How does a small protein grip a surface that mixes greasy side chains, charged groups and the backbone of a β-strand? Nonpolar groups gain from being buried, while polar groups need new partners for the water they give up. A site formed by strands and helices of bacterial uS5, a protein of the small ribosomal subunit, poses this problem for a 91-residue minibinder. All structures and outcomes here are computed predictions, with no binding measured.

Target sequence: MEINREDFEESIVNIGRVTKVVKGGRRFRFTALIVVGNKNGTVGYGMGKAKEVPDAIRKGVDNAFKNLTTISIKGTTIAHDIEHKYNASRILLKPASEGTGVIAGGAARHVLELAGIKDVLTKSIGSNNPGTLVRATVEALTRIKG

Starting binder: GEEEIREAFKEMAEEAMKEAKEKYPGDEEKAIDYYLSKFREPESEEGRRLMEKIREDKKVAKIFNLVLIEVGFKYLPNATINMPGLPNPWR

The predicted pose of the binder on its target:
């Protein structure tokens, strides 16, 4: 897969702060959950961790570009229903008619929009952890047959 | 310059945070969401114009986002800052 990053949009799902125990005490590190996509069937995600927010974002972007996948889109939507689970996150995706829009919670919404899906209905069941939800959504999309 | 812009954004963010904590005392999850909503969907026309201008300049948008994150963690240290709807200068 030949990648031109200029064809991709990058989106920050969230920023968090975690404590790292090191010699001499505790330090805070930032986490950044990133989704990238070309709005034409290619999408990826990655997590970055660093002492400063901009560095966490850069690492997340780089990791997302190492984790790209191509999915099948039917017109403005997906070809069929699918339900997929990763860890405690379960996502249900359903095709939707033109004009419906992307009906999804924030984490899944980023994936779907950057993948290039314009109309879809979703429901998340169980954990709303953004990282597992992003992965569950990407994996669900890869399982859809065009 | 940049320092004056950063200080202005910090004052705006801290004012919004004060409102958020007053409205949702003891509930960091609701407080952080309310705080961020003031910048996603400003109620005044002046606020909406300001956010449009921030989105047009990547350098300004980065300063703004970093200030929002800094103030967010300063007052709500256990919160997660969900970025959808805010300027996205990292494309």

At the start, Leu66, Ile69 and Phe73 on the binder's fourth helix cover a target patch that includes Ile15, Phe30, Val53 and Pro54. The following loop runs along a target strand, with binder Ile81 and Met83 forming backbone hydrogen bonds to target Ile15 and Val13.

## Trial 1: P77Q

With P77Q in place, predicted binding is far weaker than for the starting design. Binder Pro77 only grazes target Arg17, yet the glutamine variant cannot be placed reliably on the target. Proline restricts backbone rotation, so its value may lie in shaping the loop.

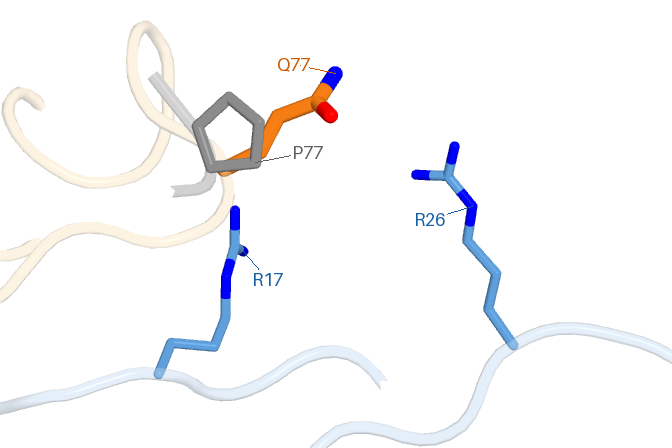
P77Q near target Arg17 and Arg26, with the old side chain in gray, the new one in orange and target residues in blue. The close-ups each come from a single predicted structure, whose polar contacts are dashed; a bond that most other predictions lack is treated as absent in the text.

## Trial 2: I81K

The I81K variant is predicted to bind far less strongly. The backbone of binder Ile81 pairs with target Ile15, whereas lysine leaves the binding mode uncertain. Lysine has the same backbone groups, but β-branched isoleucine may better support the extended shape that pairing requires.

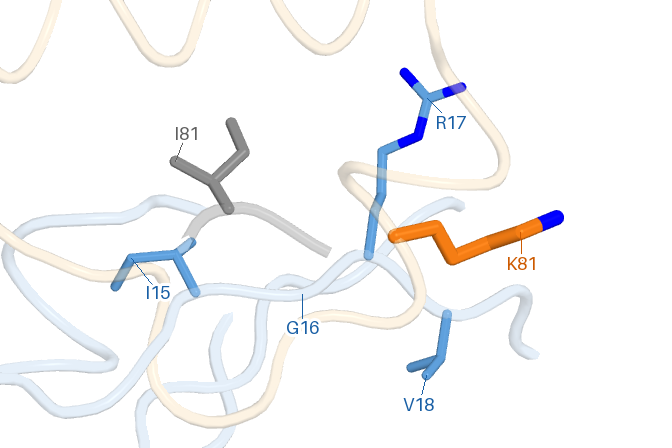
I81K, laid onto the earlier design's pose, beside target Ile15 through Val18.

## Trial 3: T80Q

For T80Q, the predicted verdict is an impaired binder. Binder Thr80 rests against target Asn14, and with glutamine no dependable arrangement emerges. Both side chains are polar, which suggests that threonine's short, branched shape is what suits this spot.

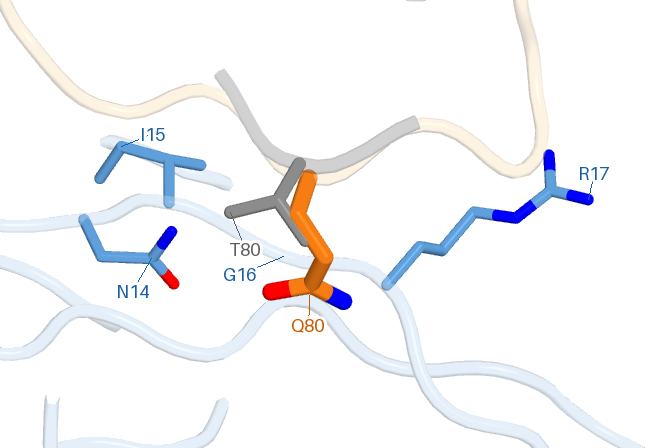
T80Q beside target Asn14 through Arg17.

## Trial 4: P84T+P89A

According to the structural model, P84T+P89A increases binding to the target. Binder Pro84 lies against target His110. Threonine keeps that contact, adds a hydrogen bond to the histidine and reaches target Gly106. Binder position 89 has no persistent contact before or after. Elsewhere, binder Asn88 moves its hydrogen bond from the backbone of target Glu10 to that of Ile12, and binder Leu66 eases away from target Val53.

A small hydroxyl-bearing side chain is a plausible partner for histidine, but neither change is tested alone, so the credit cannot be assigned. Both enter the running best.

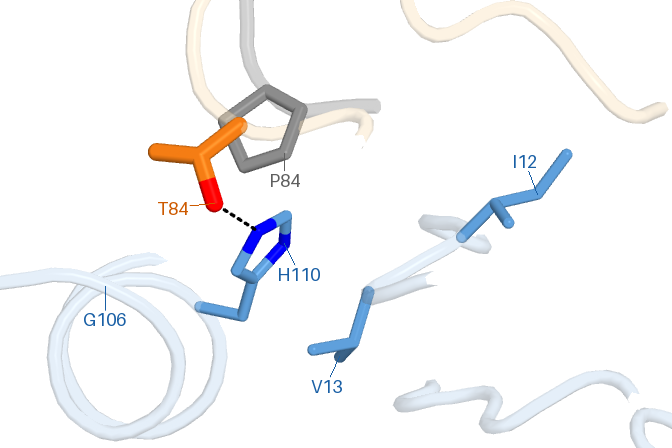
P84T with target Ile12, Val13, Gly106 and His110.

## Trial 5: L66K+I69R

After L66K+I69R, the binder is expected to bind far more loosely. Binder Leu66 skims target Val53 and Pro54, while binder Ile69 nestles against target Ile15 and Val53. The variant has no well-defined placement. Burying positive charges on this nonpolar patch is probably costly, although the two effects cannot be separated.

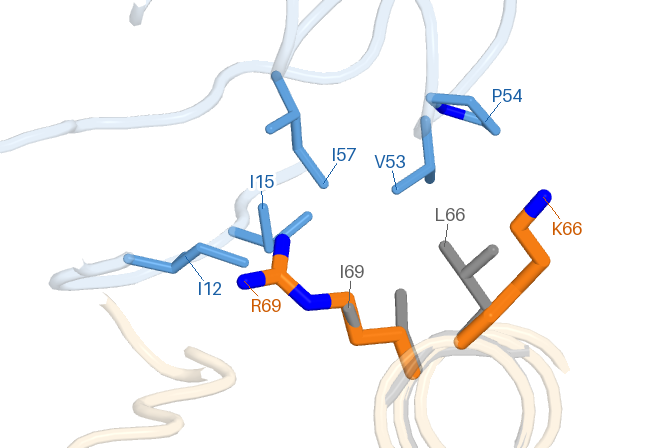
L66K+I69R, laid onto the earlier design's pose, near target Ile15, Val53 and Pro54.

## Trial 6: I69M

With I69M in place, modelled binding is weaker than for the running best. Methionine retains the contact with target Ile15 but loses Val53, while binder Asn88 gains contact with target Ile12. Nonpolar character alone seems insufficient, and isoleucine's branched shape may bridge the patch better.

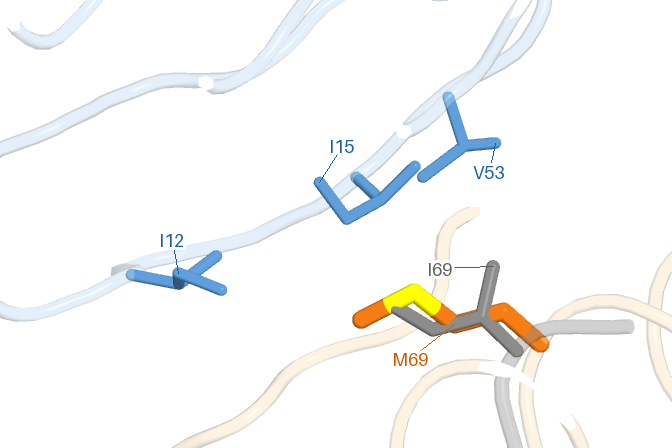
I69M with target Ile12, Ile15 and Val53.

## Trial 7: N82D

The N82D variant is predicted to bind more strongly. Asparagine and aspartate both only brush target Val13 and Asn14, so the contacts do not explain the gain. The change adds a negative charge at nearly constant size, and it is carried forward.

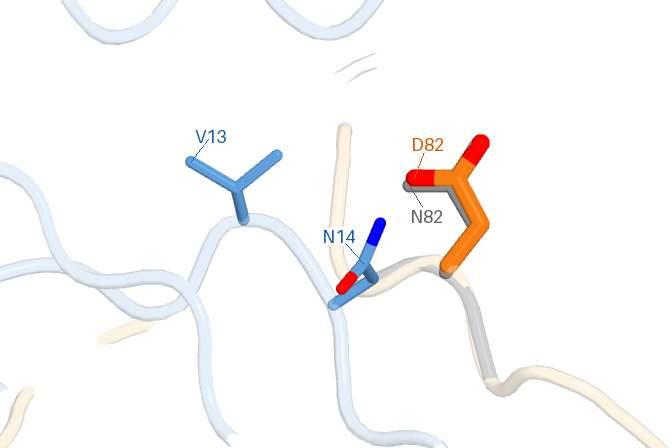
N82D beside target Val13 and Asn14.

## Trial 8: W90P

For W90P, the computed verdict is a greatly improved binder. Binder Trp90 leans on target Ile12 and Ile57, whereas proline lies along the target strand at Glu10, Ser11 and Ile12. Its compact ring may fit the strand better while stiffening the binder's tail. Pro90 joins the running best.

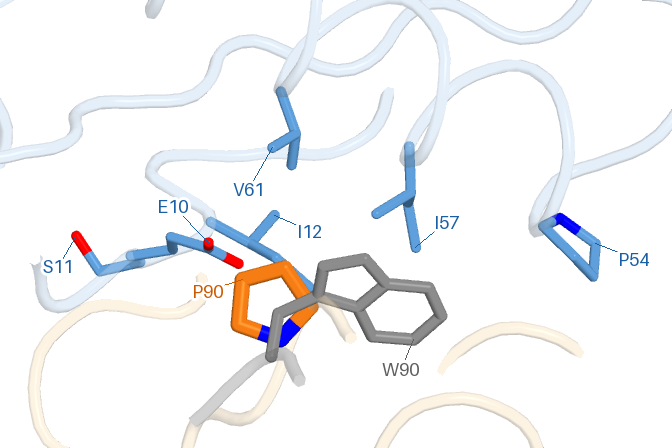
W90P with target Glu10, Ser11, Ile12 and Ile57.

## Trial 9: I81F+D82W

According to the model, I81F+D82W sharply decreases binding. In the running best, binder Ile81 pairs with the backbone of target Ile15, and binder Asp82 lightly meets target Val13 and Asn14. The aromatic variant yields no trustworthy complex. Added bulk, lost branching or lost charge could each contribute.

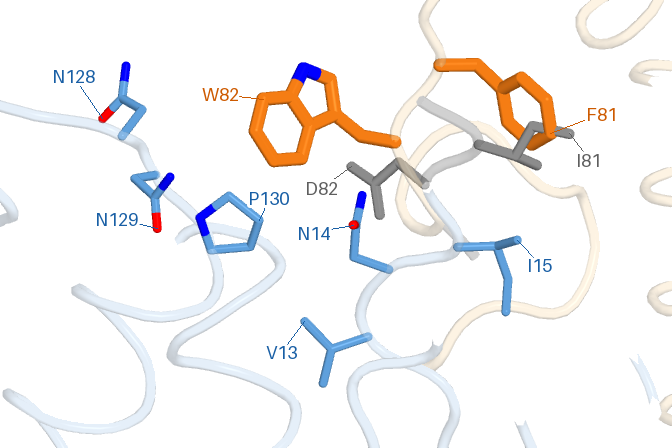
I81F+D82W near target Val13 through Ile15 and Asn128 through Pro130.

## Trial 10: N88Y

After N88Y, the binder is predicted to hold the target much more loosely. Binder Asn88 contacts target Ser11 and Ile12 and hydrogen-bonds to the Ile12 backbone. Tyrosine keeps only the packing against Ile12, and binder Pro90 loses target Glu10 and Ile12. The ring probably cannot sit where the short amide does and displaces the tail.

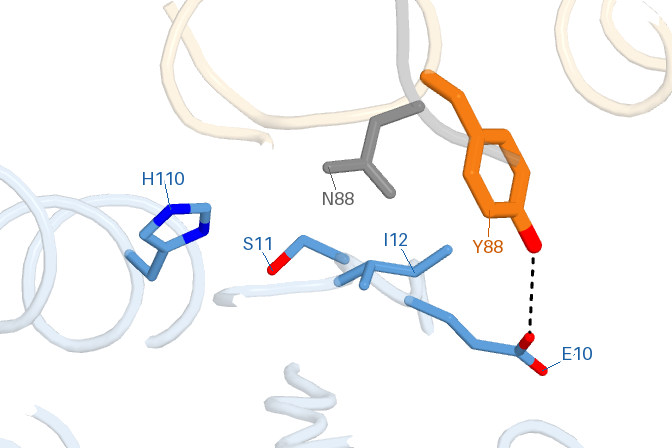
N88Y with target Glu10, Ser11, Ile12 and His110.

## Trial 11: P77A

With P77A in place, binding is expected to be far weaker than for the running best. By now, the backbone of binder Pro77 hydrogen-bonds to target Arg17, which alanine scarcely reaches. Binder Asn88 also loses its hold on the strand, and binder Pro90 picks up target Arg109, His110 and Glu113. Such distant effects suggest that a more flexible position 77 lets the loop rearrange.

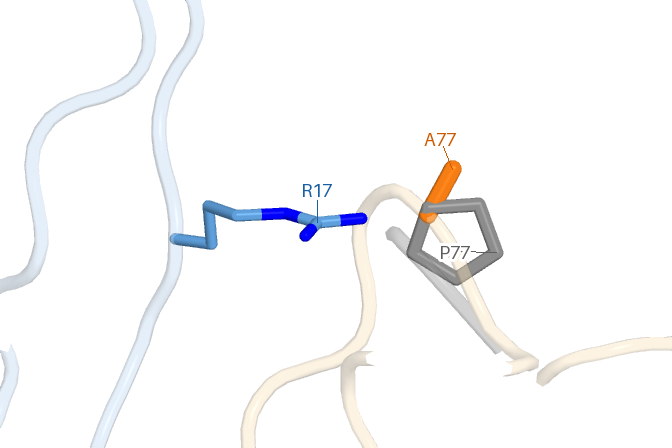
P77A beside target Arg17.

## Trial 12: P90I

The P90I variant is predicted to bind less strongly. Isoleucine preserves the contacts with target Glu10, Ser11 and Ile12 and adds Ile34, Ile57 and Val61. The wider contact does not account for the decline, and proline's rigidity may matter more than extra nonpolar reach.

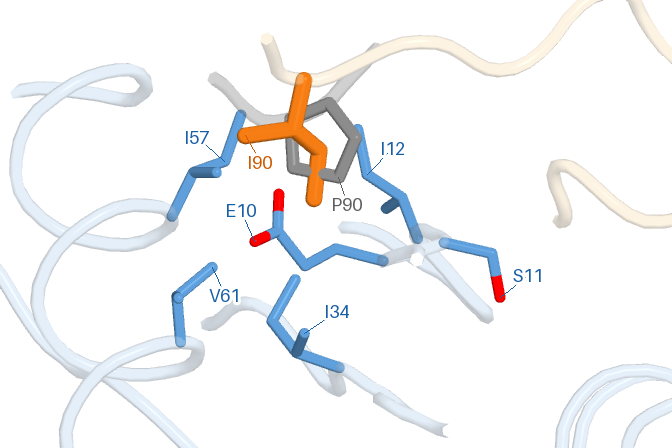
P90I with target Glu10 through Ile12, Ile34, Ile57 and Val61.

## Trial 13: P77L

For P77L, the prediction is an impaired binder. Leucine maintains the backbone hydrogen bond to target Arg17, and the backbone of binder Phe73 now bonds to that arginine too. The cost presumably lies in losing proline's constraint on the loop.

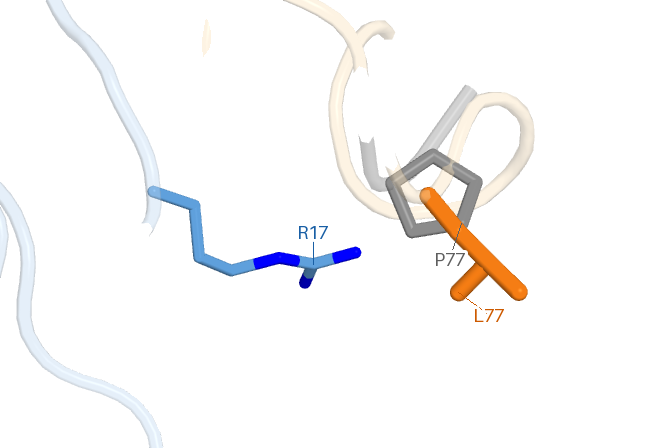
P77L beside target Arg17.

## Trial 14: P77Y

In the structural model, P77Y decreases binding to the target. Tyrosine keeps the backbone bond to target Arg17, lies against that residue and hydrogen-bonds to target Thr19. Binder Phe73 again gains a backbone bond to the arginine. These additions apparently fail to compensate for the proline ring.

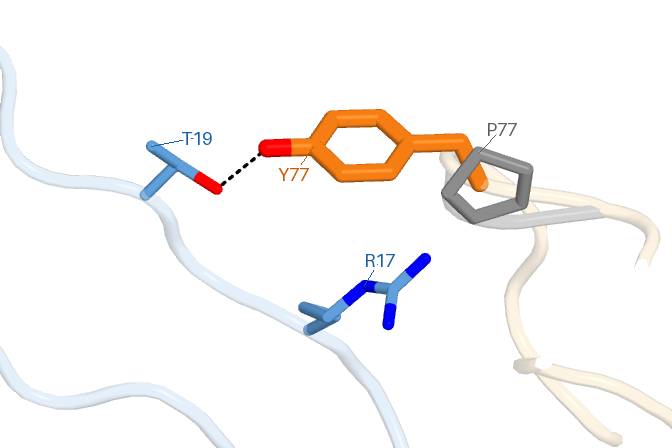
P77Y with target Arg17 and Thr19.

## Trial 15: P77I

After P77I, the binder is predicted to bind more loosely. As with leucine, the backbone bond to target Arg17 survives and binder Phe73 adds its own. Large hydrophobic residues may partly support the loop, since they cost less than alanine, but none of those tried matches proline.

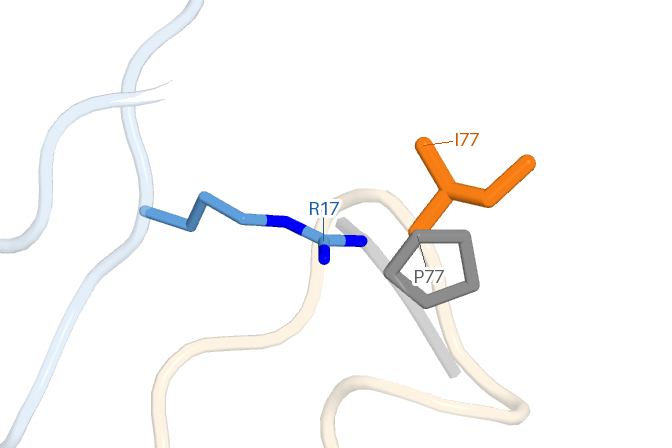
P77I beside target Arg17.

## Trial 16: N88W

With N88W in place, computed binding is far weaker than for the running best. Tryptophan touches target Glu10, Ile12 and Ile57 but gives up Ser11 and the hydrogen bond to the Ile12 backbone. Binder Pro90 trades target Glu10 and Ile12 for His110 and Glu113. As with tyrosine at position 88, bulk appears to redirect the tail.

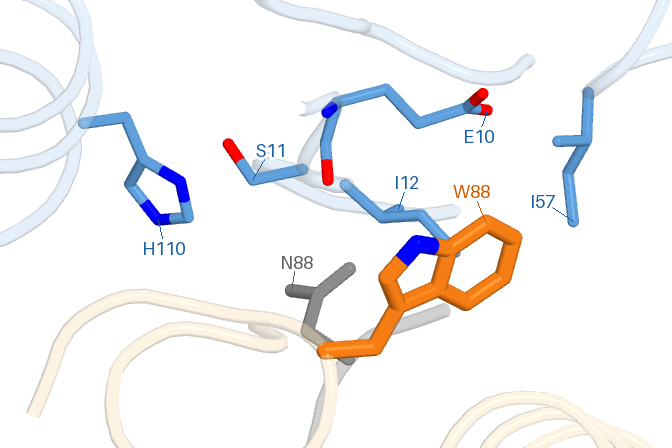
N88W with target Glu10 through Ile12, Ile57 and His110.

## Trial 17: N88L+P90M

The N88L+P90M variant is expected to bind much less strongly. Binder Leu88 makes only glancing contact with target Glu10 and Ser11, and binder Met90 retains just Ser11 of proline's partners. Leucine is near asparagine in size but lacks its amide, which points to the lost hydrogen bond, though removing proline may also contribute.

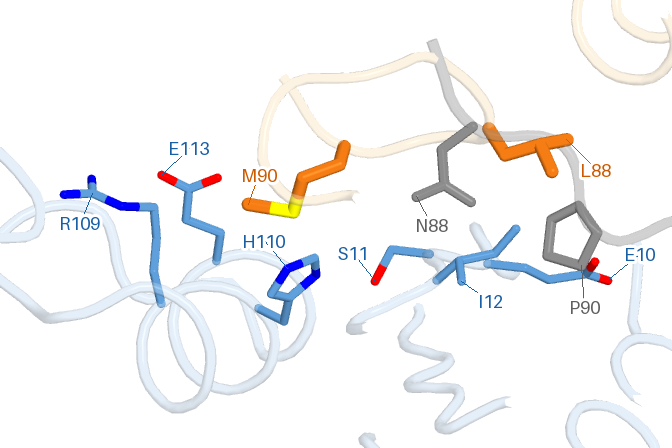
N88L+P90M, with the old binder laid onto the new pose, near target Glu10 through Ile12, Arg109, His110 and Glu113.

## What the predictions favor

The overall best design carries N82D+P84T+P89A+W90P. It has a confidently modelled interface and is predicted to bind far better than the start.

Final binder: GEEEIREAFKEMAEEAMKEAKEKYPGDEEKAIDYYLSKFREPESEEGRRLMEKIREDKKVAKIFNLVLIEVGFKYLPNATIDMTGLPNAPR

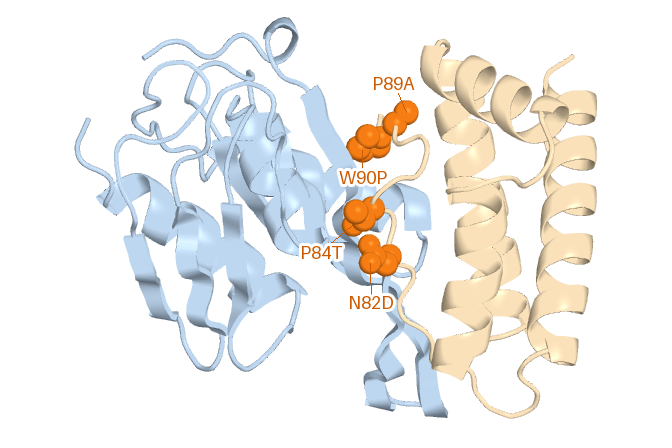
The final complex, with the target in pale blue, the binder in pale orange and side chains that differ from the start as orange spheres.

On the binder's helix, the predictions favor a nonpolar face: Leu66 against target Pro54, branched Ile69 across target Ile15 and Val53, and Phe73, never varied, over target Ile15 through Arg17 and Phe30.

In the loop, they favor a chain shaped to follow the target strand. Binder Pro77 presents its backbone to target Arg17, β-branched Thr80 meets target Asn14, and binder Ile81 and Met83 pair with the strand's backbone. Aspartate is preferred to asparagine at binder position 82, for unclear reasons. Small polar side chains sit at further hydrogen-bonding positions: Thr84, introduced together with Ala89, at target His110, and Asn88 at the backbone of target Ile12. Binder Pro90 lies along target Glu10 through Ile12, with binder Arg91 against that glutamate.

The predictions disfavor a positively charged helix face, replacing the branched residues at binder positions 69, 80 and 81, aromatic rings at 88, and removing proline at 77 or 90. At this site, backbone shape and well-placed hydrogen bonds appear to matter more than added side-chain contact.